The target is an HTH araC/xylS-type domain-containing protein from Peptoniphilaceae.

Target sequence, possibly a single domain: MNIIKAFNDTIDYIETVLDDEIDEKKVTHLSGYSYSMFSRLFSILTEITLSEYLRSRRLTEAAISLRDTDEKL

Starting nanobody binder, numbered sequentially: DVQLVESGGGLVHPGGSLRLSCAASGRTFSINAMGWFRQAPGKDREFVAAIKLRDGSTYYADSVQGRFTISRDNDKNSVYLQMNSLKPEDTAVYYCAASRIVRGPFSEEVYDYWGRGTQVTVSS

Folding the sequences together gives this model.
């Protein structure tokens, strides 16, 4: 029952720290898995690697940040 | 958050067709599967159909296989359920659902975003 909620809660945390280092202890606390095992679980459950997910999300956030910086100049 | 809005429900005679739509909005970037569930009065909510958004793979409950078709937009923010050869036992509230998880798309506990539902009534 709670494995799905724990997985989704962990993704919510990761979204809050996209431009920072991920705290692997917090991933373990939220998900119940080591970071390496969570990464494998992510791939099994979503059929995309955690690395590909993070890269895509970080590129999107960087593009938004660049636009905002240009507006302040 | 993700918000799901269903449309296309209504009243139809047996043998008729309806097309349901579900539009997803908000923080949709983590949504990897979308599907349809239905609940008739006095019954448990049951799986109808699902689609994996990344590769387009589709899944159907046995009771609707061959009559219903799930499809998606290219942008993955909307899904459709074409319902043909409708029967009185298809009468239910139909719910759109979305998930970050693509494994086990038949179980409602996988889905963490739900629409309000749209009524489909098949009656002579």

All structures and outcomes here are computed predictions, untested by experiment.

Q: The starting binder, the first baseline, has no reliable pose, so its CDR3 residue Arg103 has no assignable contacts. Does p.Arg103Thr retain, exceed or fall short of its predicted binding?

A: It roughly retains it, and the baseline stays. Thr103 only grazes target Ile44 and Leu45, apparently too little to matter.

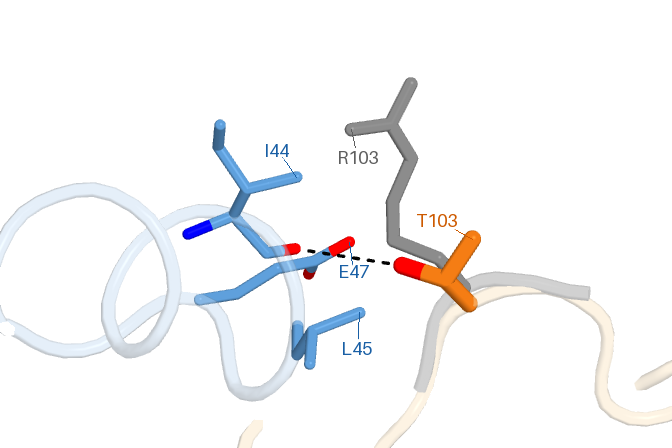
Binder p.Arg103Thr near target Ile44, Leu45 and Glu47, with the old side chain gray, the new one orange and target residues blue. In every panel, a dashed line is a polar contact in that particular model; only those that persist from model to model count as bonds in the text.

Q: The binder's Glu109, also in CDR3, likewise has no defined partner. How does p.Glu109Leu compare with the baseline in predicted affinity?

A: It falls short and is dropped. The pose remains uncertain, so contacts cannot explain the loss.

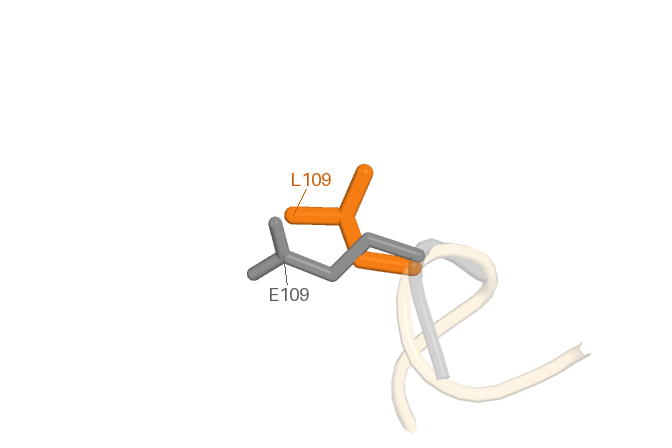
Binder p.Glu109Leu, with the old binder overlaid on the new pose and no target residue close enough to draw.

Q: Say we introduce p.Asp112Leu in CDR3, where the aspartate has no dependable contacts. Gain, loss or no real change in predicted binding?

A: A large gain, and this becomes the baseline. A defined pose emerges, with Leu112 resting against target Asn8. Leucine probably covers this helix surface without the cost of burying a charge near acidic target Asp12.

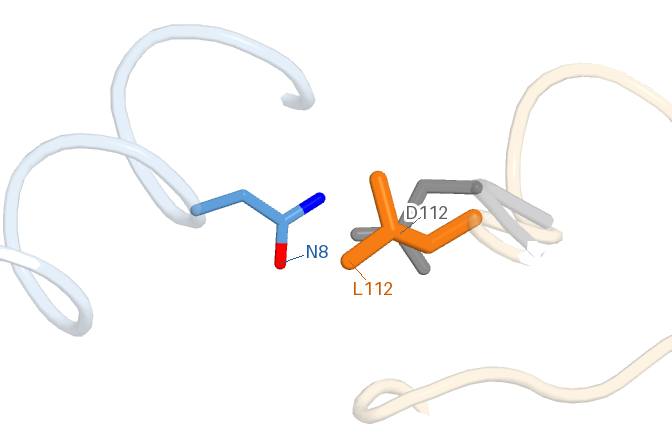
Binder p.Asp112Leu beside target Asn8.

Q: The binder's CDR3 Arg100 hydrogen-bonds to target Asn8, including its backbone, lies against Ile11 and forms a salt bridge with Asp12. Does p.Arg100Trp retain, exceed or fall short of the baseline's predicted binding?

A: It falls far short and is discarded. No reliable pose survives, plausibly because a bulky, neutral ring cannot reproduce arginine's charge pairing and hydrogen bonds.

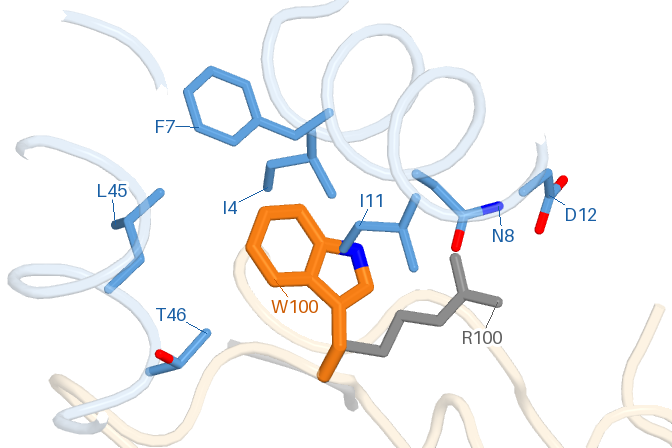
Binder p.Arg100Trp among target residues including Asn8, Ile11 and Asp12.

Q: The binder's Glu109 sits against target Ile4, and its Leu112 against target Asn8. How does a candidate with p.Glu109Gln and p.Leu112Tyr compare in predicted affinity?

A: It is weaker, so neither substitution is kept. Gln109 only brushes Ile4, while Tyr112 still meets Asn8. The lost charge or the larger ring could be responsible.

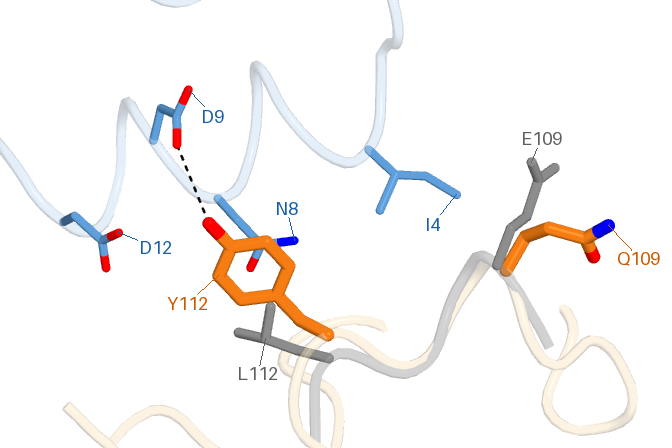
Binder p.Glu109Gln and p.Leu112Tyr near target Ile4, Asn8, Asp9 and Asp12.

Q: In CDR3, binder Val102 makes a backbone-to-backbone hydrogen bond with target Leu45 and contacts Thr46 and Glu47. Binder Arg103 bonds to target Ile44's backbone and lies against Ile44 and Leu45. Say we combine p.Val102Asn and p.Arg103Phe: predicted gain, loss or no real change?

A: A large loss, and the baseline stands. The binder no longer finds a credible pose. Disturbing this segment's fit against the target backbone is a possible cause, though this candidate cannot separate the substitutions.

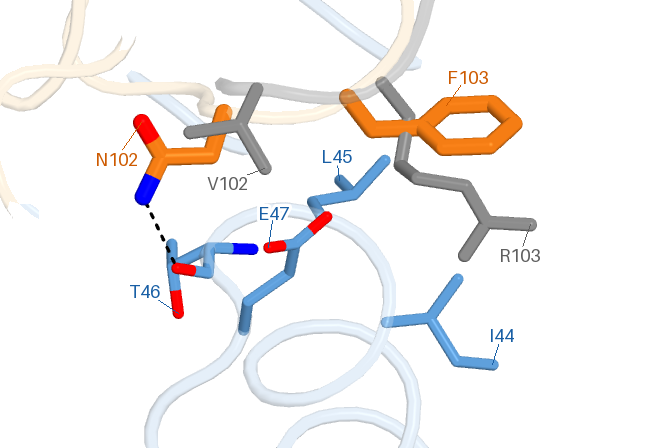
Binder p.Val102Asn and p.Arg103Phe near target Ile44, Leu45, Thr46 and Glu47.

Q: Taken alone, does p.Arg103Phe, replacing the binder's contact with target Ile44 and Leu45, retain, exceed or fall short of the baseline's predicted binding?

A: It about retains it and is not adopted. Phe103 leans on Leu45 and gives up the Ile44 hydrogen bond, which seems dispensable. The previous loss therefore points to Asn102, alone or in combination.

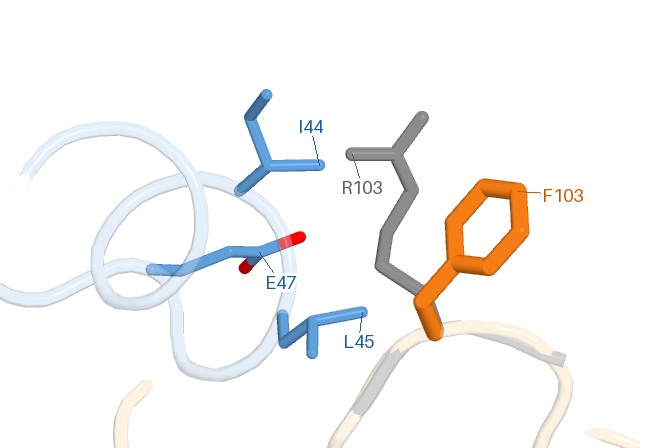
Binder p.Arg103Phe near target Ile44, Leu45 and Glu47.

Q: The binder's CDR2 Arg54 just reaches target Ile48. How does p.Arg54Ser compare with the baseline in predicted affinity?

A: It falls short, so arginine stays. Ser54 makes no lasting target contact. The light touch hardly explains the loss, although arginine's charge may suit the region around target Glu47.

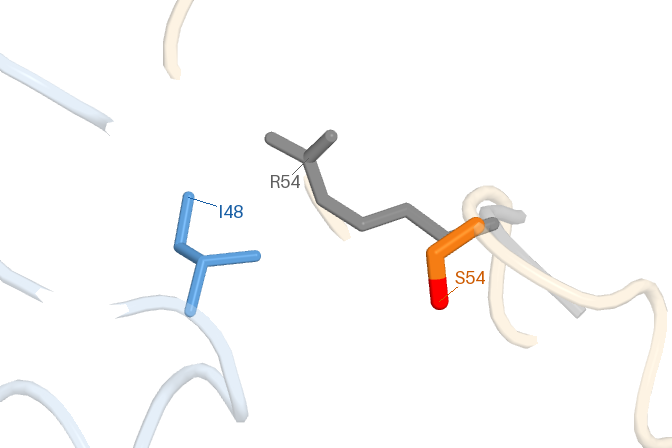
Binder p.Arg54Ser near target Ile48.

Q: Say we put p.Arg103Trp into the binder, again replacing the arginine that engages target Ile44 and Leu45. Predicted gain, loss or no real change?

A: No real change, and the baseline holds. Trp103 merely skims Leu45, suggesting that this position has room for bulk but makes little use of it.

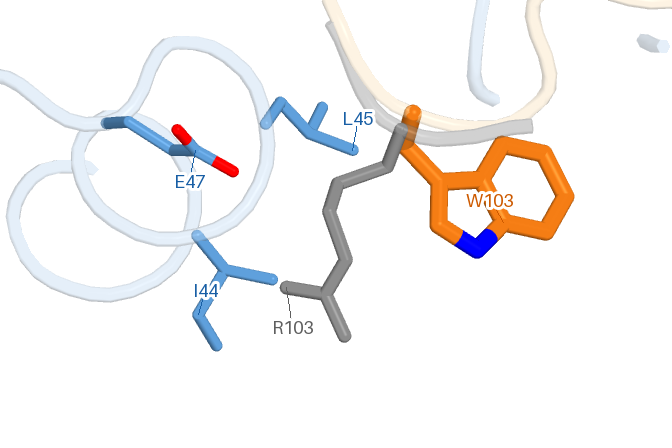
Binder p.Arg103Trp near target Ile44, Leu45 and Glu47.

Q: Binder Glu109 rests on target Ile4. Does p.Glu109Asp retain, exceed or fall short of the baseline's predicted binding?

A: It essentially retains it and is not carried forward. The shorter Asp109 scarcely reaches Ile4, but binder Val110 now settles against that residue, perhaps compensating.

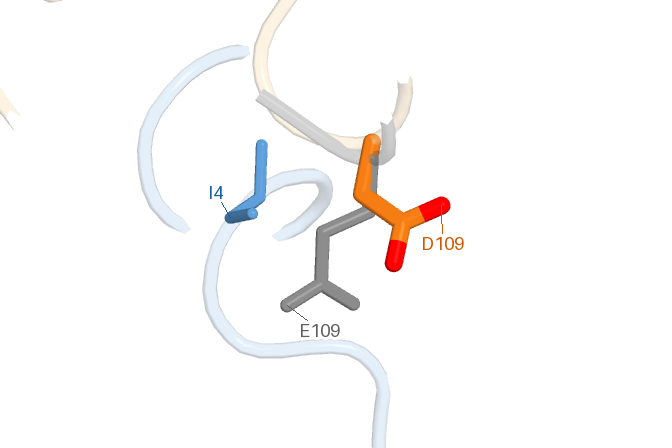
Binder p.Glu109Asp near target Ile4.

Q: Binder Leu112 covers target Asn8. How does p.Leu112Thr compare in predicted affinity?

A: It is weaker, and leucine stays. Thr112 makes only glancing contact with Asn8, and binder Ser30 loses touch with target Tyr53. Leucine's nonpolar reach thus seems to matter, beyond simply removing the original charge.

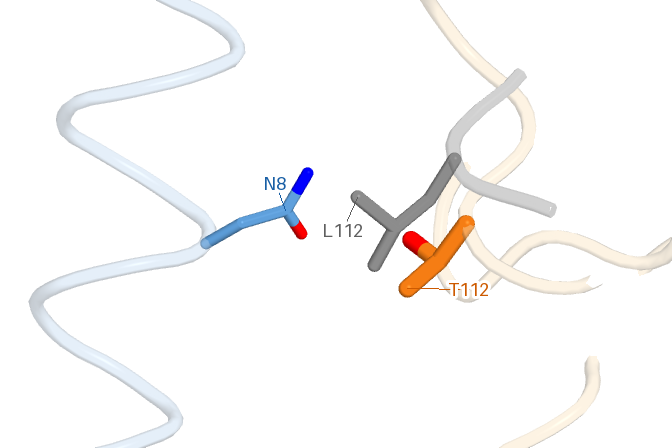
Binder p.Leu112Thr beside target Asn8.

Q: The binder's CDR1 Phe29 lies against target Glu15 and Arg57. Say we introduce p.Phe29Gly: predicted gain, loss or no real change?

A: A gain, giving a new baseline. Gly29 lightly touches target Tyr53 and Arg57. Binder Ser30 shifts from Tyr53 to Glu15, and binder Arg103 gains a backbone-to-backbone hydrogen bond with target Leu45. Removing a large ring from this charged patch may let the loops settle better.

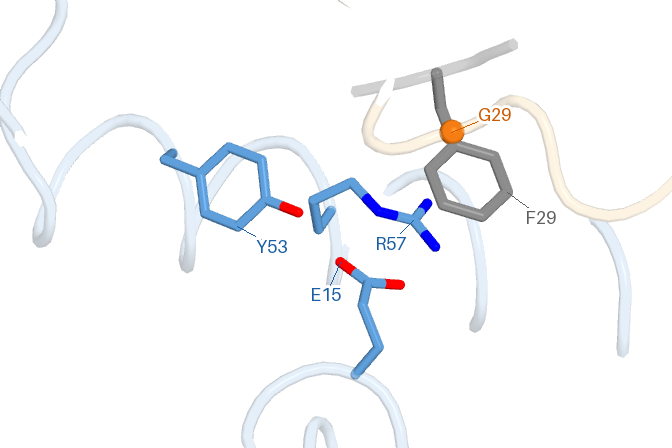
Binder p.Phe29Gly near target Glu15, Tyr53 and Arg57.

Q: Binder Val102 bonds to target Leu45 through the backbone and contacts Thr46 and Glu47. Does p.Val102Leu retain, exceed or fall short of the baseline's predicted binding?

A: It falls short and is set aside. Leu102 keeps those contacts, but binder Ser30 leaves target Glu15. The larger side chain may nudge the binder out of position.

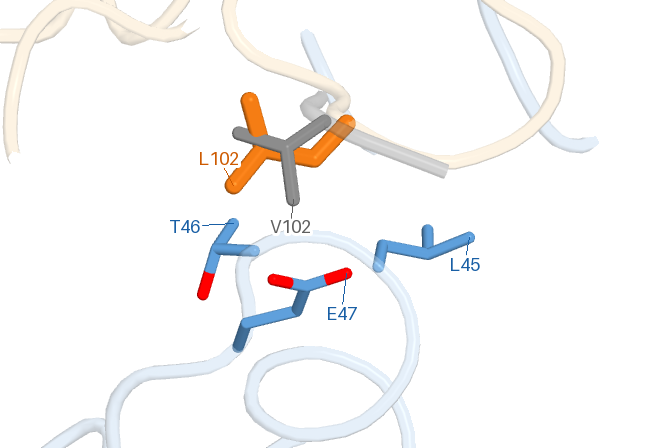
Binder p.Val102Leu near target Leu45, Thr46 and Glu47.

Q: Binder Arg100 engages target Asn8, Ile11 and Asp12. How does p.Arg100Leu compare with the baseline in predicted affinity?

A: It is weaker and is not kept. Leu100 nestles against target Ile11, Phe42, Thr46 and Tyr53. Binder Asn32 gains a hydrogen bond to Thr46's backbone, while binder Ser30 loses target Glu15. The new nonpolar packing apparently cannot repay the lost salt bridge and Asn8 hydrogen bonds.

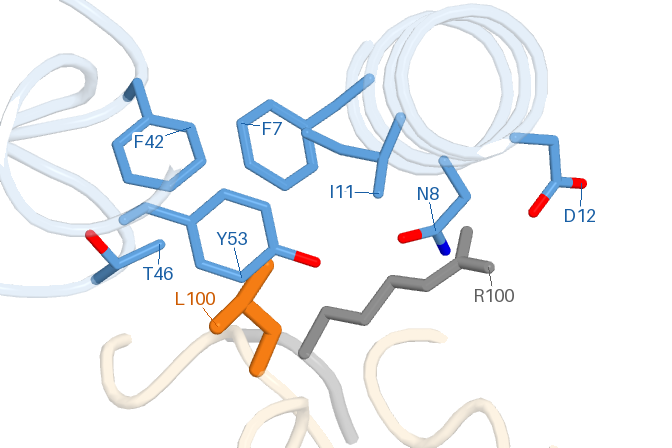
Binder p.Arg100Leu among target residues including Ile11, Asp12, Phe42, Thr46 and Tyr53.

Q: Say we instead use p.Arg100Gln at this binder contact with target Asn8, Ile11 and Asp12. Predicted gain, loss or no real change?

A: A large loss, so Arg100 stays. The pose becomes unreliable. Glutamine can hydrogen-bond, but probably offers neither arginine's charge and reach nor leucine's partial compensation through packing.

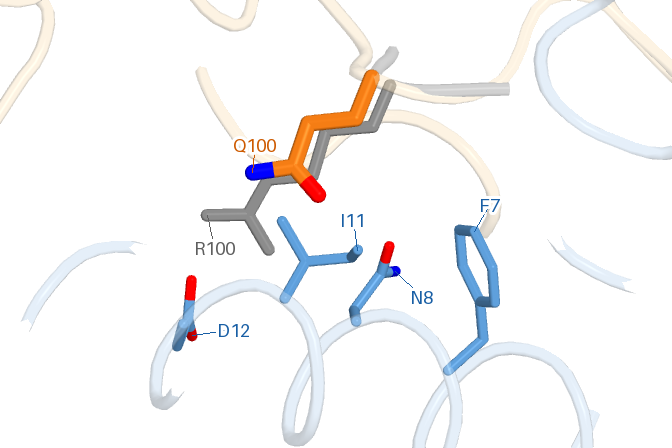
Binder p.Arg100Gln near target Phe7, Asn8, Ile11 and Asp12.

Q: The binder's CDR1 Asn32 grazes target Thr46, while its Arg103 contacts target Ile44 and Leu45 and bonds to Leu45's backbone. Does p.Asn32Leu with p.Arg103Leu retain, exceed or fall short of the baseline's predicted binding?

A: It far exceeds it, and both substitutions enter the baseline. Leu32 sits firmly against Thr46. Leu103 keeps the backbone bond and packing with Leu45 but releases Ile44. Nonpolar side chains plausibly suit this largely hydrophobic helix end, though neither can be credited alone.

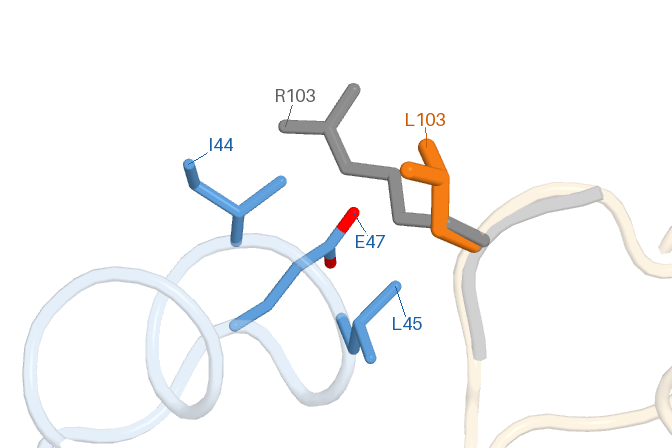
Binder p.Arg103Leu near target Ile44, Leu45 and Glu47.

Q: Binder Val102 and Leu103 both bond to target Leu45 through the backbone, with valine touching Thr46 and Glu47 and leucine touching Leu45. How does p.Val102Ile with p.Leu103Arg compare in predicted affinity?

A: It falls short, and the baseline remains. Those contacts persist and Arg103 also reaches Glu47, but binder Gly29 loses a backbone hydrogen bond to target Arg57. Extra bulk at 102 would fit the earlier leucine result, but the restored arginine may also contribute.

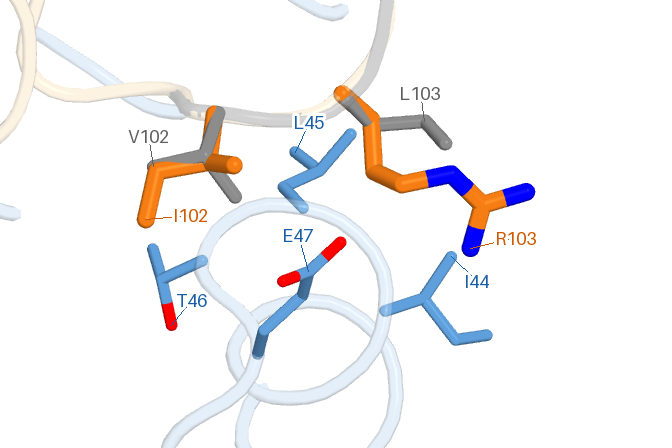
Binder p.Val102Ile and p.Leu103Arg near target Ile44, Leu45, Thr46 and Glu47.

Q: The binder's CDR1 Ser30 touches target Glu15, and its CDR2 Lys52 forms a salt bridge with target Glu47. Say we combine p.Ser30Lys and p.Lys52Arg: predicted gain, loss or no real change?

A: A large loss, and both are discarded. Each new residue keeps its partner, and binder Leu32 adds contact with target Ile48. Binder Arg27 pairs with target Glu61 but also approaches the like-charged target Arg57, to which binder Gly29 loses its hydrogen bond. Repulsion and a shifted CDR1 may explain the result, without implicating one substitution.

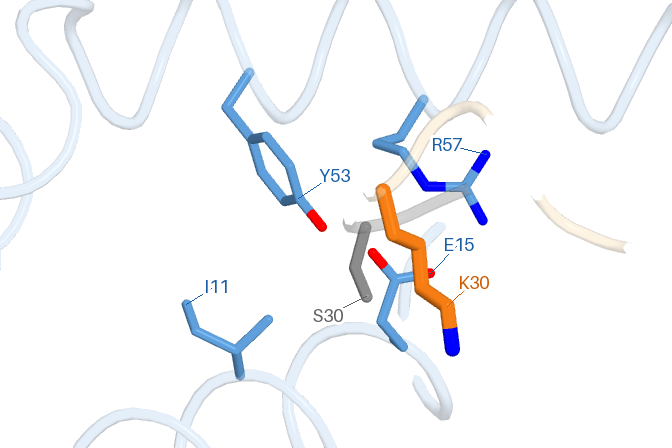
Binder p.Ser30Lys near target Ile11, Glu15, Tyr53 and Arg57.

Q: Binder Leu103 rests against target Leu45 and bonds to its backbone, while binder Glu109 now only brushes target Ile4. Does p.Leu103Ile with p.Glu109Asp retain, exceed or fall short of the baseline's predicted binding?

A: It roughly retains it, leaving the baseline in place. Both new residues repeat the old contacts, as might be expected when chemical character is preserved.

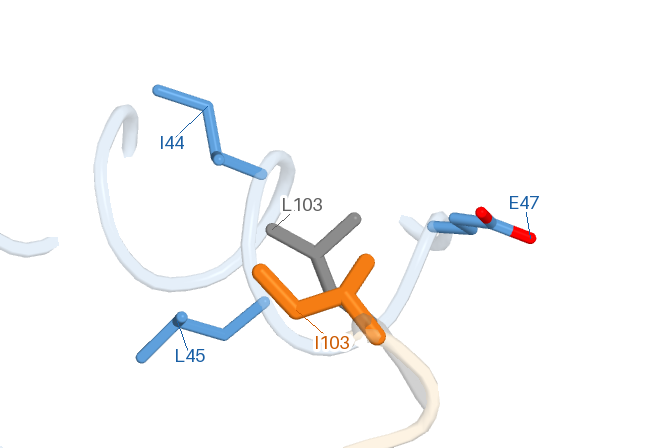
Binder p.Leu103Ile near target Ile44, Leu45 and Glu47.

The best design overall carries p.Phe29Gly, p.Asn32Leu, p.Arg103Leu and p.Asp112Leu. It has a confidently modelled interface and is predicted to bind far better than the starting nanobody.

Its sequence is: DVQLVESGGGLVHPGGSLRLSCAASGRTGSILAMGWFRQAPGKDREFVAAIKLRDGSTYYADSVQGRFTISRDNDKNSVYLQMNSLKPEDTAVYYCAASRIVLGPFSEEVYLYWGRGTQVTVSS

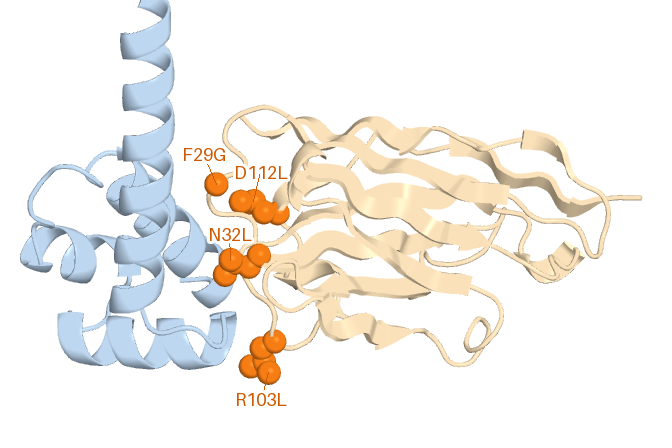
The whole final complex, with the target pale blue, the binder pale orange and side chains that differ from the start as orange spheres.

The predictions favor a binder whose CDR3 bridges the target's first helix and the segment from Leu45 to Glu47. Binder position 100 wants arginine, which engages target Asn8, Ile11 and Asp12, and position 112 does best with leucine against Asn8. Binder Ile101, never varied, supplies nonpolar contact with target Ile4, Phe7 and Leu45. Binder positions 102 and 103 bond to Leu45 through their backbones, with compact valine preferred at 102. Position 103 is tolerant, and leucine there does well alongside binder Leu32 on target Thr46.

Around this core, the predictions favor glycine at binder position 29, whose backbone bonds to target Arg57, with Ser30 beside target Glu15. They also favor keeping binder Lys52 paired with target Glu47, binder Arg54 against target Ile48, and an acidic residue at 109. The changes to avoid are neutral replacements at binder position 100, larger or polar residues at 102, aspartate or threonine at 112, serine at 54, and lysine at 30 combined with arginine at 52.